The target is ClpS, the ATP-dependent Clp protease adapter protein from Pseudomonadota: MSTSSQNDLLLAPSAQKSDVAQPDLFEVVLHNDDYTTMDFVIEVICRFFYQTAEVAEKLMLKVHFEGSAVVGIFPRDIAETKARQVIAYAREKGHPLMCSIRPQ

The starting binder is a nanobody: QVQLVESGGGLVRTGGSLRLSCAASGSDLSRSFRKWYRQAPGLQREWIATILSSGSVDYASSVEGRFTGSRENEETVYLYLNNLEPEDTAVYYCEVILLSTNDRYWGQGTQVTVSS

In silico complex, binder last:
Amino acid sequence: MSTSSQNDLLLAPSAQKSDVAQPDLFEVVLHNDDYTTMDFVIEVICRFFYQTAEVAEKLMLKVHFEGSAVVGIFPRDIAETKARQVIAYAREKGHPLMCSIRPQ
Amino acid sequence: QVQLVESGGGLVRTGGSLRLSCAASGSDLSRSFRKWYRQAPGLQREWIATILSSGSVDYASSVEGRFTGSRENEETVYLYLNNLEPEDTAVYYCEVILLSTNDRYWGQGTQVTVSS
């Protein structure tokens, strides 16, 4: 079965709508490794995700003992920027800390 | 290096209370957290509570409401055991974890025995 839709432009333009789209949200995830110190993970969480020291410590424990933790939720562009900033900061300080994003 | 001693265990009747102590000495204790575990003979070690460097405490569901952890200072934390039952009989261990190095240290444990 082959059906190919041609890219014909429709003559009836769709009604103009303001795209008040809710941004797709992405989770920012920190991942455990054998070398990054717990202090550094706490610092990263406070510095880049604006958590209190107490919350950051709890999230760090989740990273360390459960393998990973969600540390923030943002629109895609912000989540991407946060992840890149964390990785760059970690490498600058000599840590292999990994940070990724995923759809919520 | 960190050295630590658990103490405060003993023999108590069902319904009794004890205060366990975890006293640590060594460097870098200001940035440490403590975990309490227990181990009954022939069973796996069971996590009981985590006392954060801030003093906040998380508990295992099996002891929540009966046990209370607290941090007195950088060197010493306590675990208050209330409404003890025979099933609480175990050696109780404290673990010190240094945030700056991820180093972990255990004590020798303190025996808690709850009689009917």

The site on ClpS comprises loop residues T36 and T37 and a helical surface carrying acidic D39, E54 and E57, basic K58, and hydrophobic M38, I42, M60, L61 and F65. The nanobody, numbered sequentially along its chain, meets it with all three CDR loops. All structures and outcomes here are computed predictions about the interface, not measurements. Each mutant is made from the running best and compared with it.

## Mutant 1: S53T

Binder S53, in CDR2, hydrogen-bonds to target E57 through its side chain and backbone. The S53T variant looks like a better binder in the model and becomes the running best.

Threonine loses the backbone bond but keeps the side-chain bond and packs against E57, probably helped by its extra methyl. Binder R31 gains a salt bridge to E57, and binder F33 shifts from target M38 toward E57 and M60.

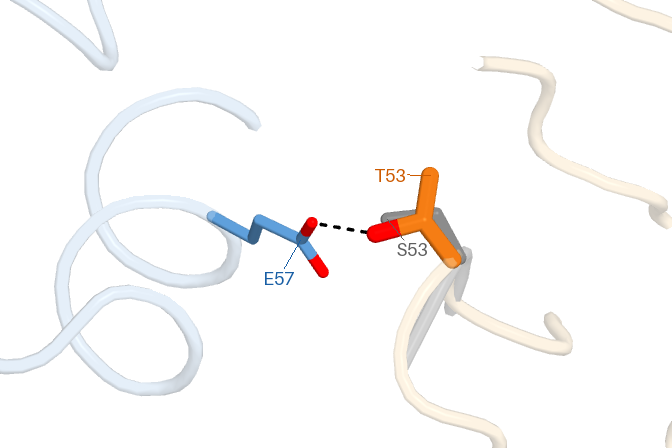
S53T beside target E57, with the old side chain gray, the new one orange and the target blue. Here and below, any dashes link polar atoms that lie close in one sampled model; the discussion ignores those that don't recur across predictions.

## Mutant 2: T53D

T53D puts an acid in place of the threonine that bonds to and packs on target E57. Predicted affinity stays about the same, so T53 remains.

Aspartate brings like charge near E57, and binder R31 loses its salt bridges. New hydrogen bonds to E57, from the D53 backbone and from binder S54, may compensate.

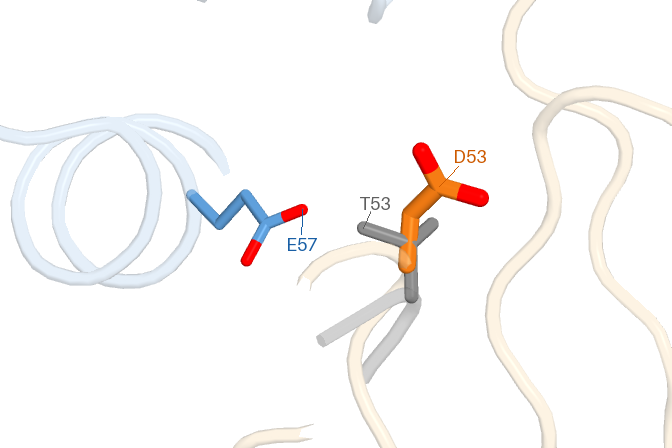
T53D beside target E57.

## Mutant 3: T53P

T53P removes the hydroxyl that bonds to target E57. The likely effect is weaker predicted binding.

Proline still packs on E57 but has neither a hydroxyl nor a backbone NH to donate, which may explain the loss. Binder F33 slips back toward target M38.

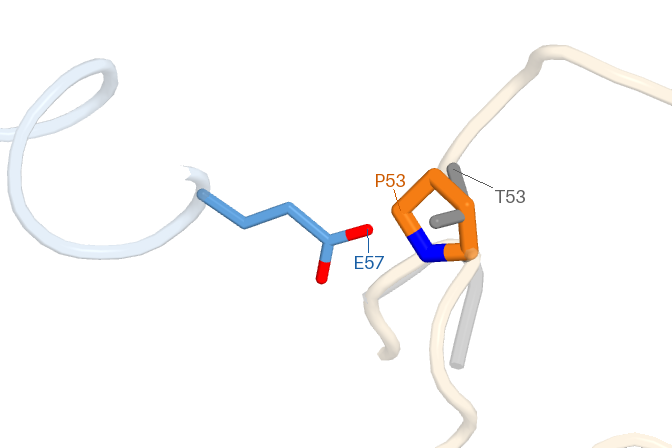
T53P beside target E57.

## Mutant 4: R31G, F33D, S54K, S56V

In CDR1, R31 forms salt bridges with target D39 and E57, and F33 packs on E57, M60 and L61. In CDR2, S54 grazes target E57 and S56 bonds to target E54. Versus the running best, this mutant is predicted to bind far worse.

No reliable pose emerges. Losing a positive charge and adding an acid beside E57 are plausible causes, but the substitutions cannot be separated.

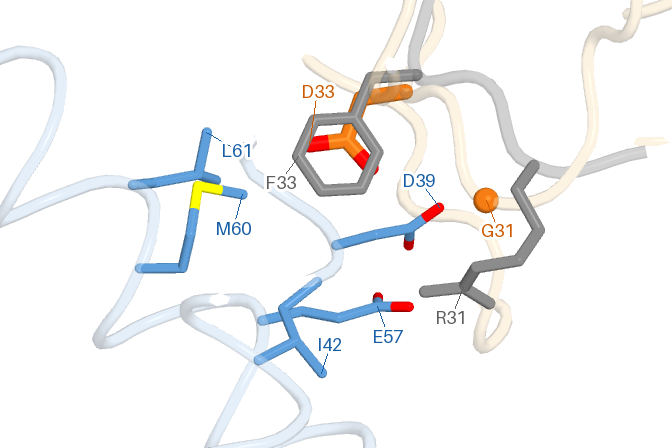
F33D and R31G laid onto the earlier pose, near target D39, E57, M60 and L61.

## Mutant 5: T53S, S56G, S100V, N102W

T53 and S56 bond to target E57 and E54, respectively. In CDR3, S100 brushes target T37 and D39, while N102 bonds to the backbone of T36 and M38. The variant looks like a far worse binder in the model.

Its placement is uncertain. Tryptophan may fit poorly where a small amide meets the target backbone, though any of the changes could contribute.

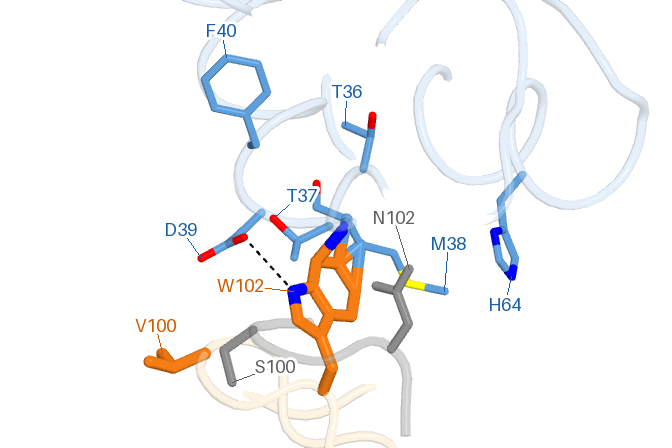
N102W and S100V near target T36, T37, M38 and D39.

## Mutant 6: R31M

R31M replaces the arginine paired with target D39 and E57 by a long, neutral side chain. Predicted affinity drops sharply.

The model cannot settle on a pose. Length alone apparently does not replace a positive charge on this acidic patch.

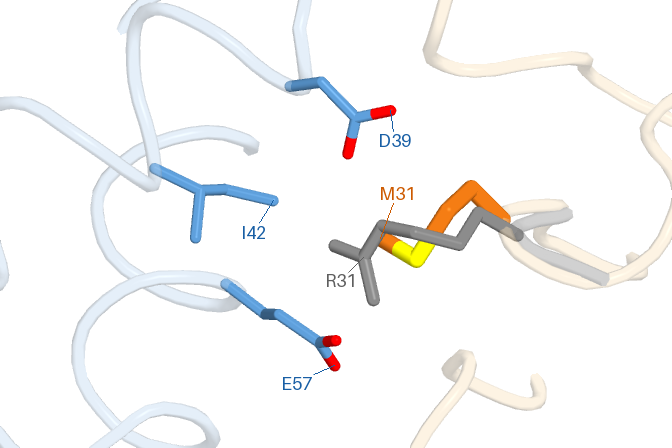
R31M laid onto the earlier pose, near target D39, I42 and E57.

## Mutant 7: R31E

R31E reverses the charge facing target D39 and E57. The expected effect is much weaker binding.

Again there is no dependable pose. Repulsion is plausible, but since methionine also fares badly, losing arginine may be enough.

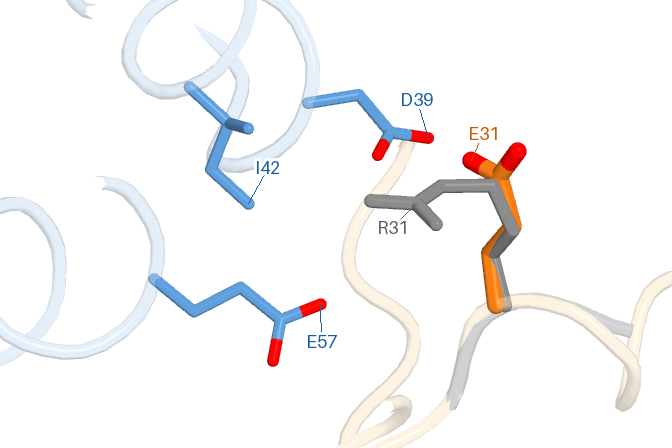
R31E laid onto the earlier pose, near target D39, I42 and E57.

## Mutant 8: T53Q

T53Q puts a longer polar side chain at the contact with target E57. Versus the running best, it is predicted to bind worse.

Glutamine hardly reaches E57, although binder S54 picks up a bond there. Its amide probably extends too far to reproduce threonine's close fit.

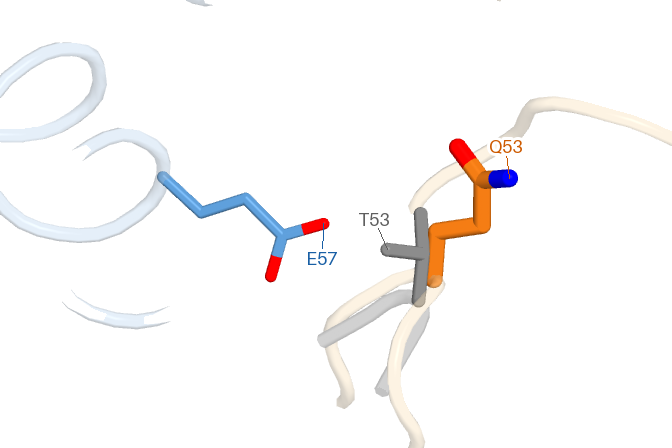
T53Q beside target E57.

## Mutant 9: F33I, L52D, L99K, N102L

F33 lies against target E57, M60 and L61, and L52 against target K58. L99 packs on target M38 and D39 and pairs with their backbone, while N102 bonds to the backbone of T36 and M38. The variant looks like a far worse binder in the model.

No trustworthy pose results. Charges replace two packing leucines and an amide disappears, so the cause is ambiguous.

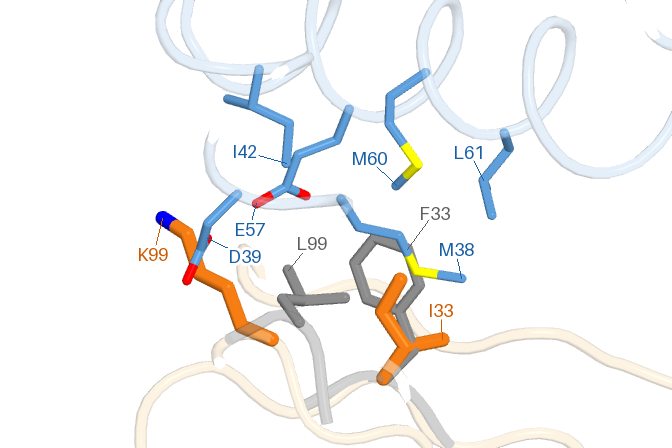
F33I and L99K laid onto the earlier pose, near target M38, D39, M60 and L61.

## Mutant 10: R31P, F33L, S56T, L99F

These substitutions alter R31's salt bridges to target D39 and E57, F33's packing around L61, S56's bond to E54, and L99's seat on M38 and D39. Predicted affinity falls steeply.

The pose is unresolved. Given mutants 6 and 7, losing R31 could suffice, so we learn little about the other substitutions.

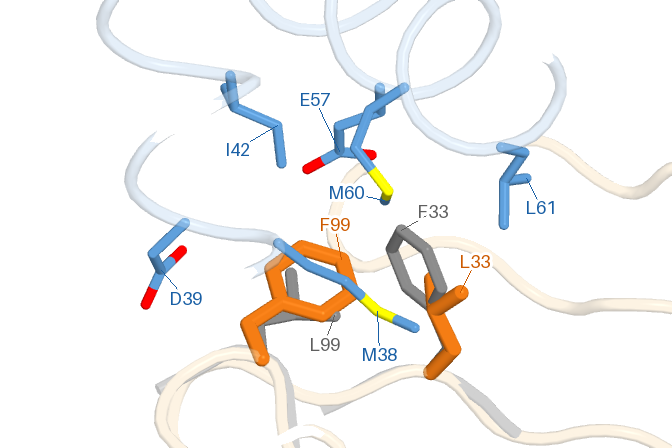
L99F and F33L laid onto the earlier pose, near target M38, D39, M60 and L61.

## Mutant 11: F33L, T53S, D58T, R104A

F33 and T53 both contact target E57, with F33 also on M60 and L61. Binder D58 only skims target K58, and R104, in CDR3, rests on target F65. The expected effect is much weaker binding.

The model finds no convincing pose. T53S undoes an earlier gain and R104A probably strips packing from F65, but neither is isolated here.

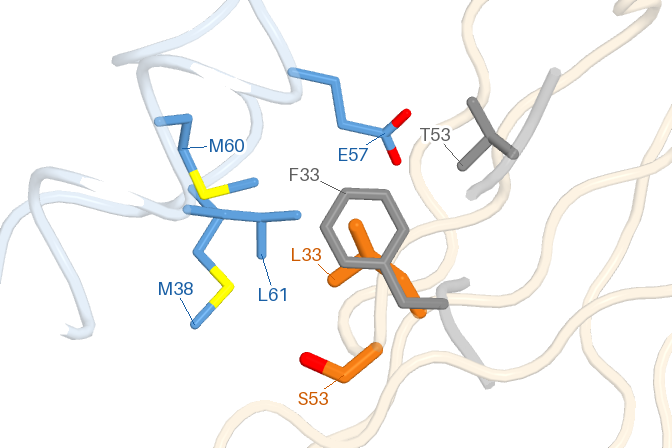
F33L and T53S near target M38, E57, M60 and L61.

## Mutant 12: F33L, S54R, D58G, N102F

F33 packs on target E57, M60 and L61, and N102 holds the target backbone at T36 and M38. Binder S54 and D58 make only glancing contacts. Versus the running best, this mutant is predicted to bind about equally well, and it is not kept.

The nanobody docks differently, with L33 on target D39 and F102 on target I42, E43 and C46. The tie therefore says little about these substitutions in the original pose.

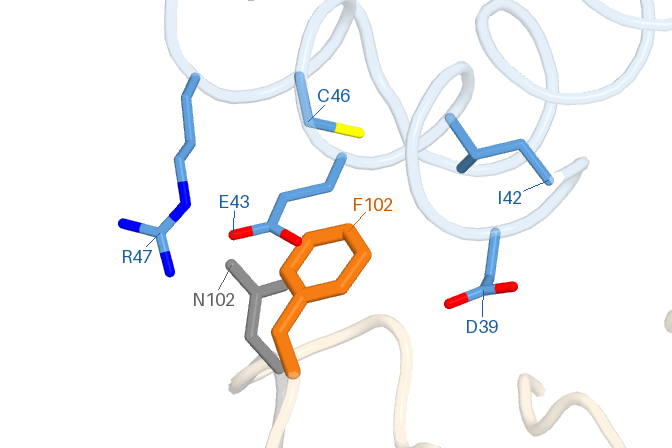
N102F near target I42, E43 and C46, with the old binder laid onto the new pose.

## Mutant 13: T53R

T53R offers target E57 a positive charge in place of threonine's hydrogen bond and packing. The variant looks like a worse binder in the model.

R53 forms a salt bridge with E57, but binder R31 loses its own, and binder F33 leaves E57 and M60. The bridge is merely exchanged, and the long side chain probably disturbs the local fit.

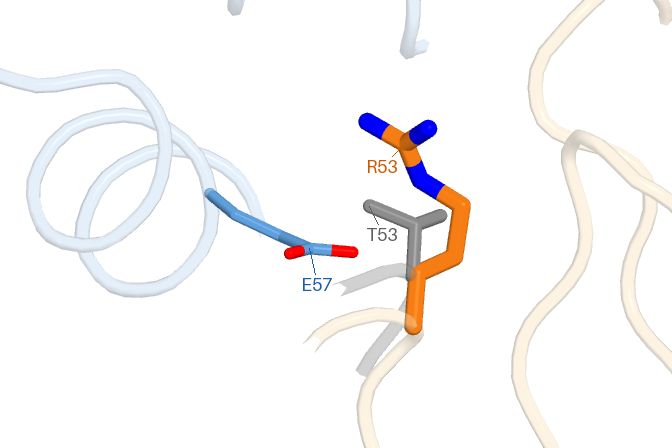
T53R beside target E57.

## Mutant 14: N102L

N102 packs on target T37 and bonds to the backbone of T36 and M38. With N102L, whose side chain is similar in size, predicted affinity decreases greatly.

No pose is well supported. Leucine's side chain cannot hydrogen-bond, which suggests that this docking mode depends on the amide.

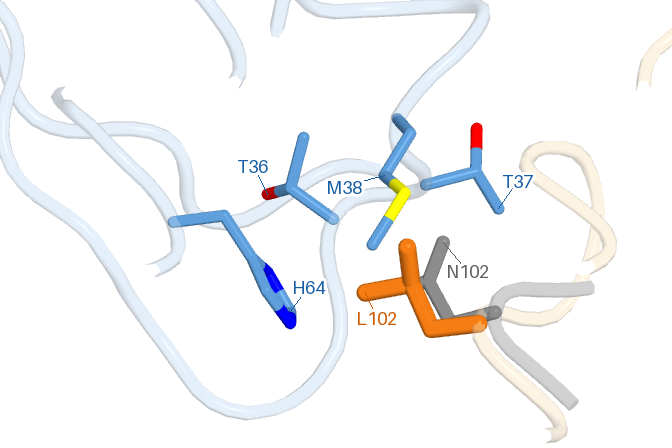
N102L laid onto the earlier pose, near target T36, T37 and M38.

## Mutant 15: S100K

S100 sits at the fringe of target T37 and D39. The likely effect of S100K is neither stronger nor weaker predicted binding, so serine stays.

Lysine is just as peripheral and forms no salt bridge. A nearby opposite charge apparently adds little unless it engages its partner.

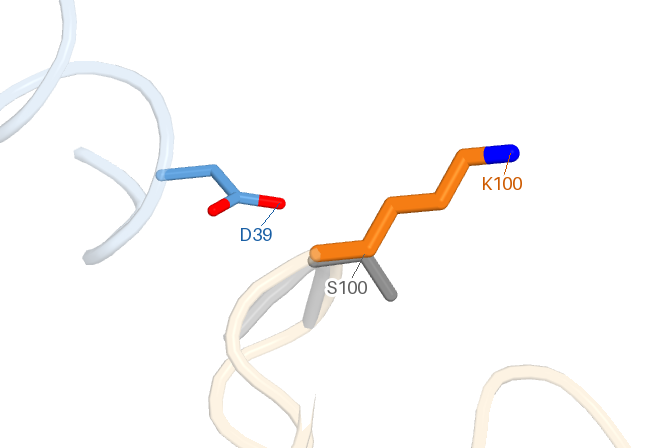
S100K beside target D39.

## Mutant 16: F33L

F33L, now on its own, trims the side chain lying on target E57, M60 and L61. Versus the running best, it is predicted to bind better, and it is carried forward.

Leucine keeps E57 and L61 but gives up M60. Binder T53 gains a backbone bond to E57 and binder N102 packs on M38, perhaps because the smaller residue lets the loops settle closer. R31 loses its bridge to E57, so that pairing seems dispensable.

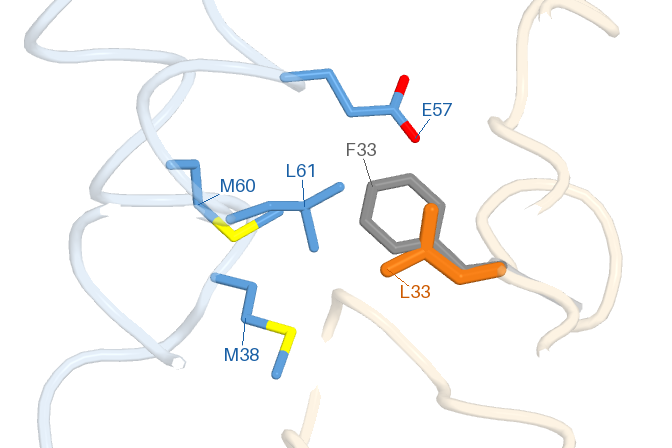
F33L near target M38, E57, M60 and L61.

## Mutant 17: L52F, T53N, S54V, L99Y

L52 packs on target E57 and K58, T53 bonds to E57, and S54 lightly touches target E54 and E57. L99 sits on target M38 and D39. The variant looks like a better binder in the model, and all four substitutions are carried forward.

Y99 keeps the backbone pairing, extends onto target I42 and M60, and hydrogen-bonds to E57. F52 adds target L61, V54 packs on E54 and E57, and both N53 and V54 bond to E57 through their backbones. Binder D58 regains its starting salt bridge with target K58. Fuller packing plausibly drives the gain, though no substitution can be credited alone.

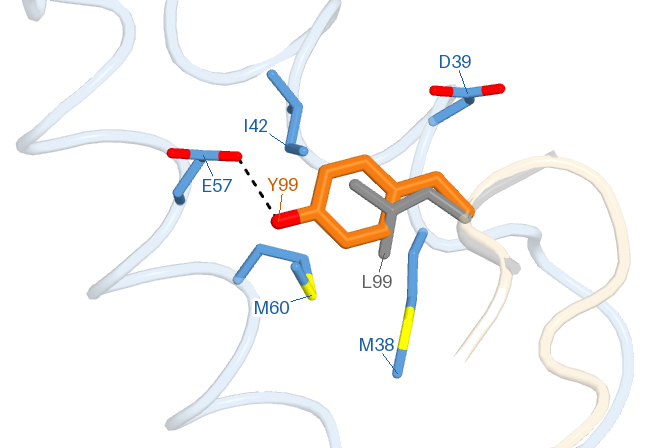
L99Y near target M38, D39, I42, E57 and M60.

## Mutant 18: N53R, S56L, D58Q, I97V

N53 bonds to target E57 through its backbone, S56 packs on target E54, D58 pairs with target K58, and I97 in CDR3 covers target M38 and F65. Predicted affinity decreases greatly.

The pose shifts. R53 bridges to E57, but L56 has no stable contact, Q58 loses K58, V97 loses F65, and binder F52 comes off E57 and K58. These scattered losses probably outweigh the new salt bridge.

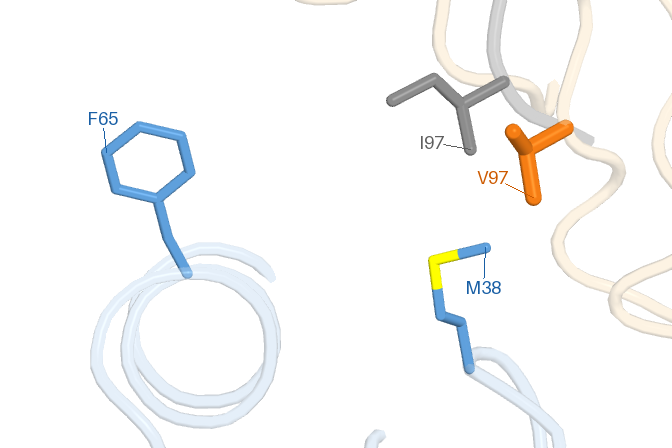
I97V near target M38 and F65.

## What ClpS wants

The overall best is mutant 17, which carries F33L, L52F, S53N, S54V and L99Y relative to the start. It is predicted to bind far better than the starting nanobody, and its interface is modelled with confidence.

Final sequence: QVQLVESGGGLVRTGGSLRLSCAASGSDLSRSLRKWYRQAPGLQREWIATIFNVGSVDYASSVEGRFTGSRENEETVYLYLNNLEPEDTAVYYCEVILYSTNDRYWGQGTQVTVSS

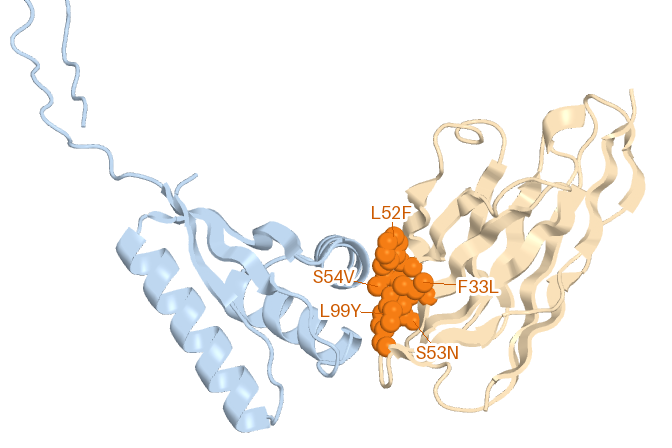
The final complex, with the target pale blue, the binder pale orange and side chains that differ from the start as orange spheres.

In this pose, the predictions favor arginine at binder position 31, facing target D39, and asparagine at 102, against the backbone of T36 and M38. They prefer leucine to phenylalanine at 33, beside target L61, and a compact polar residue at 53, beside target E57.

With evidence only from combined substitutions, they also favor aromatics at 52 and 99 to cover target L61, I42 and M60, and valine at 54 against target E54 and E57. Binder D58 on target K58, and binder I97 and R104 on target F65, complete the interface.

The predictions argue against removing the charge at 31, putting leucine at 102, or placing proline or a long side chain at 53. Adding positive charge near a target acid, as at 53 or 100, brings no predicted gain by itself.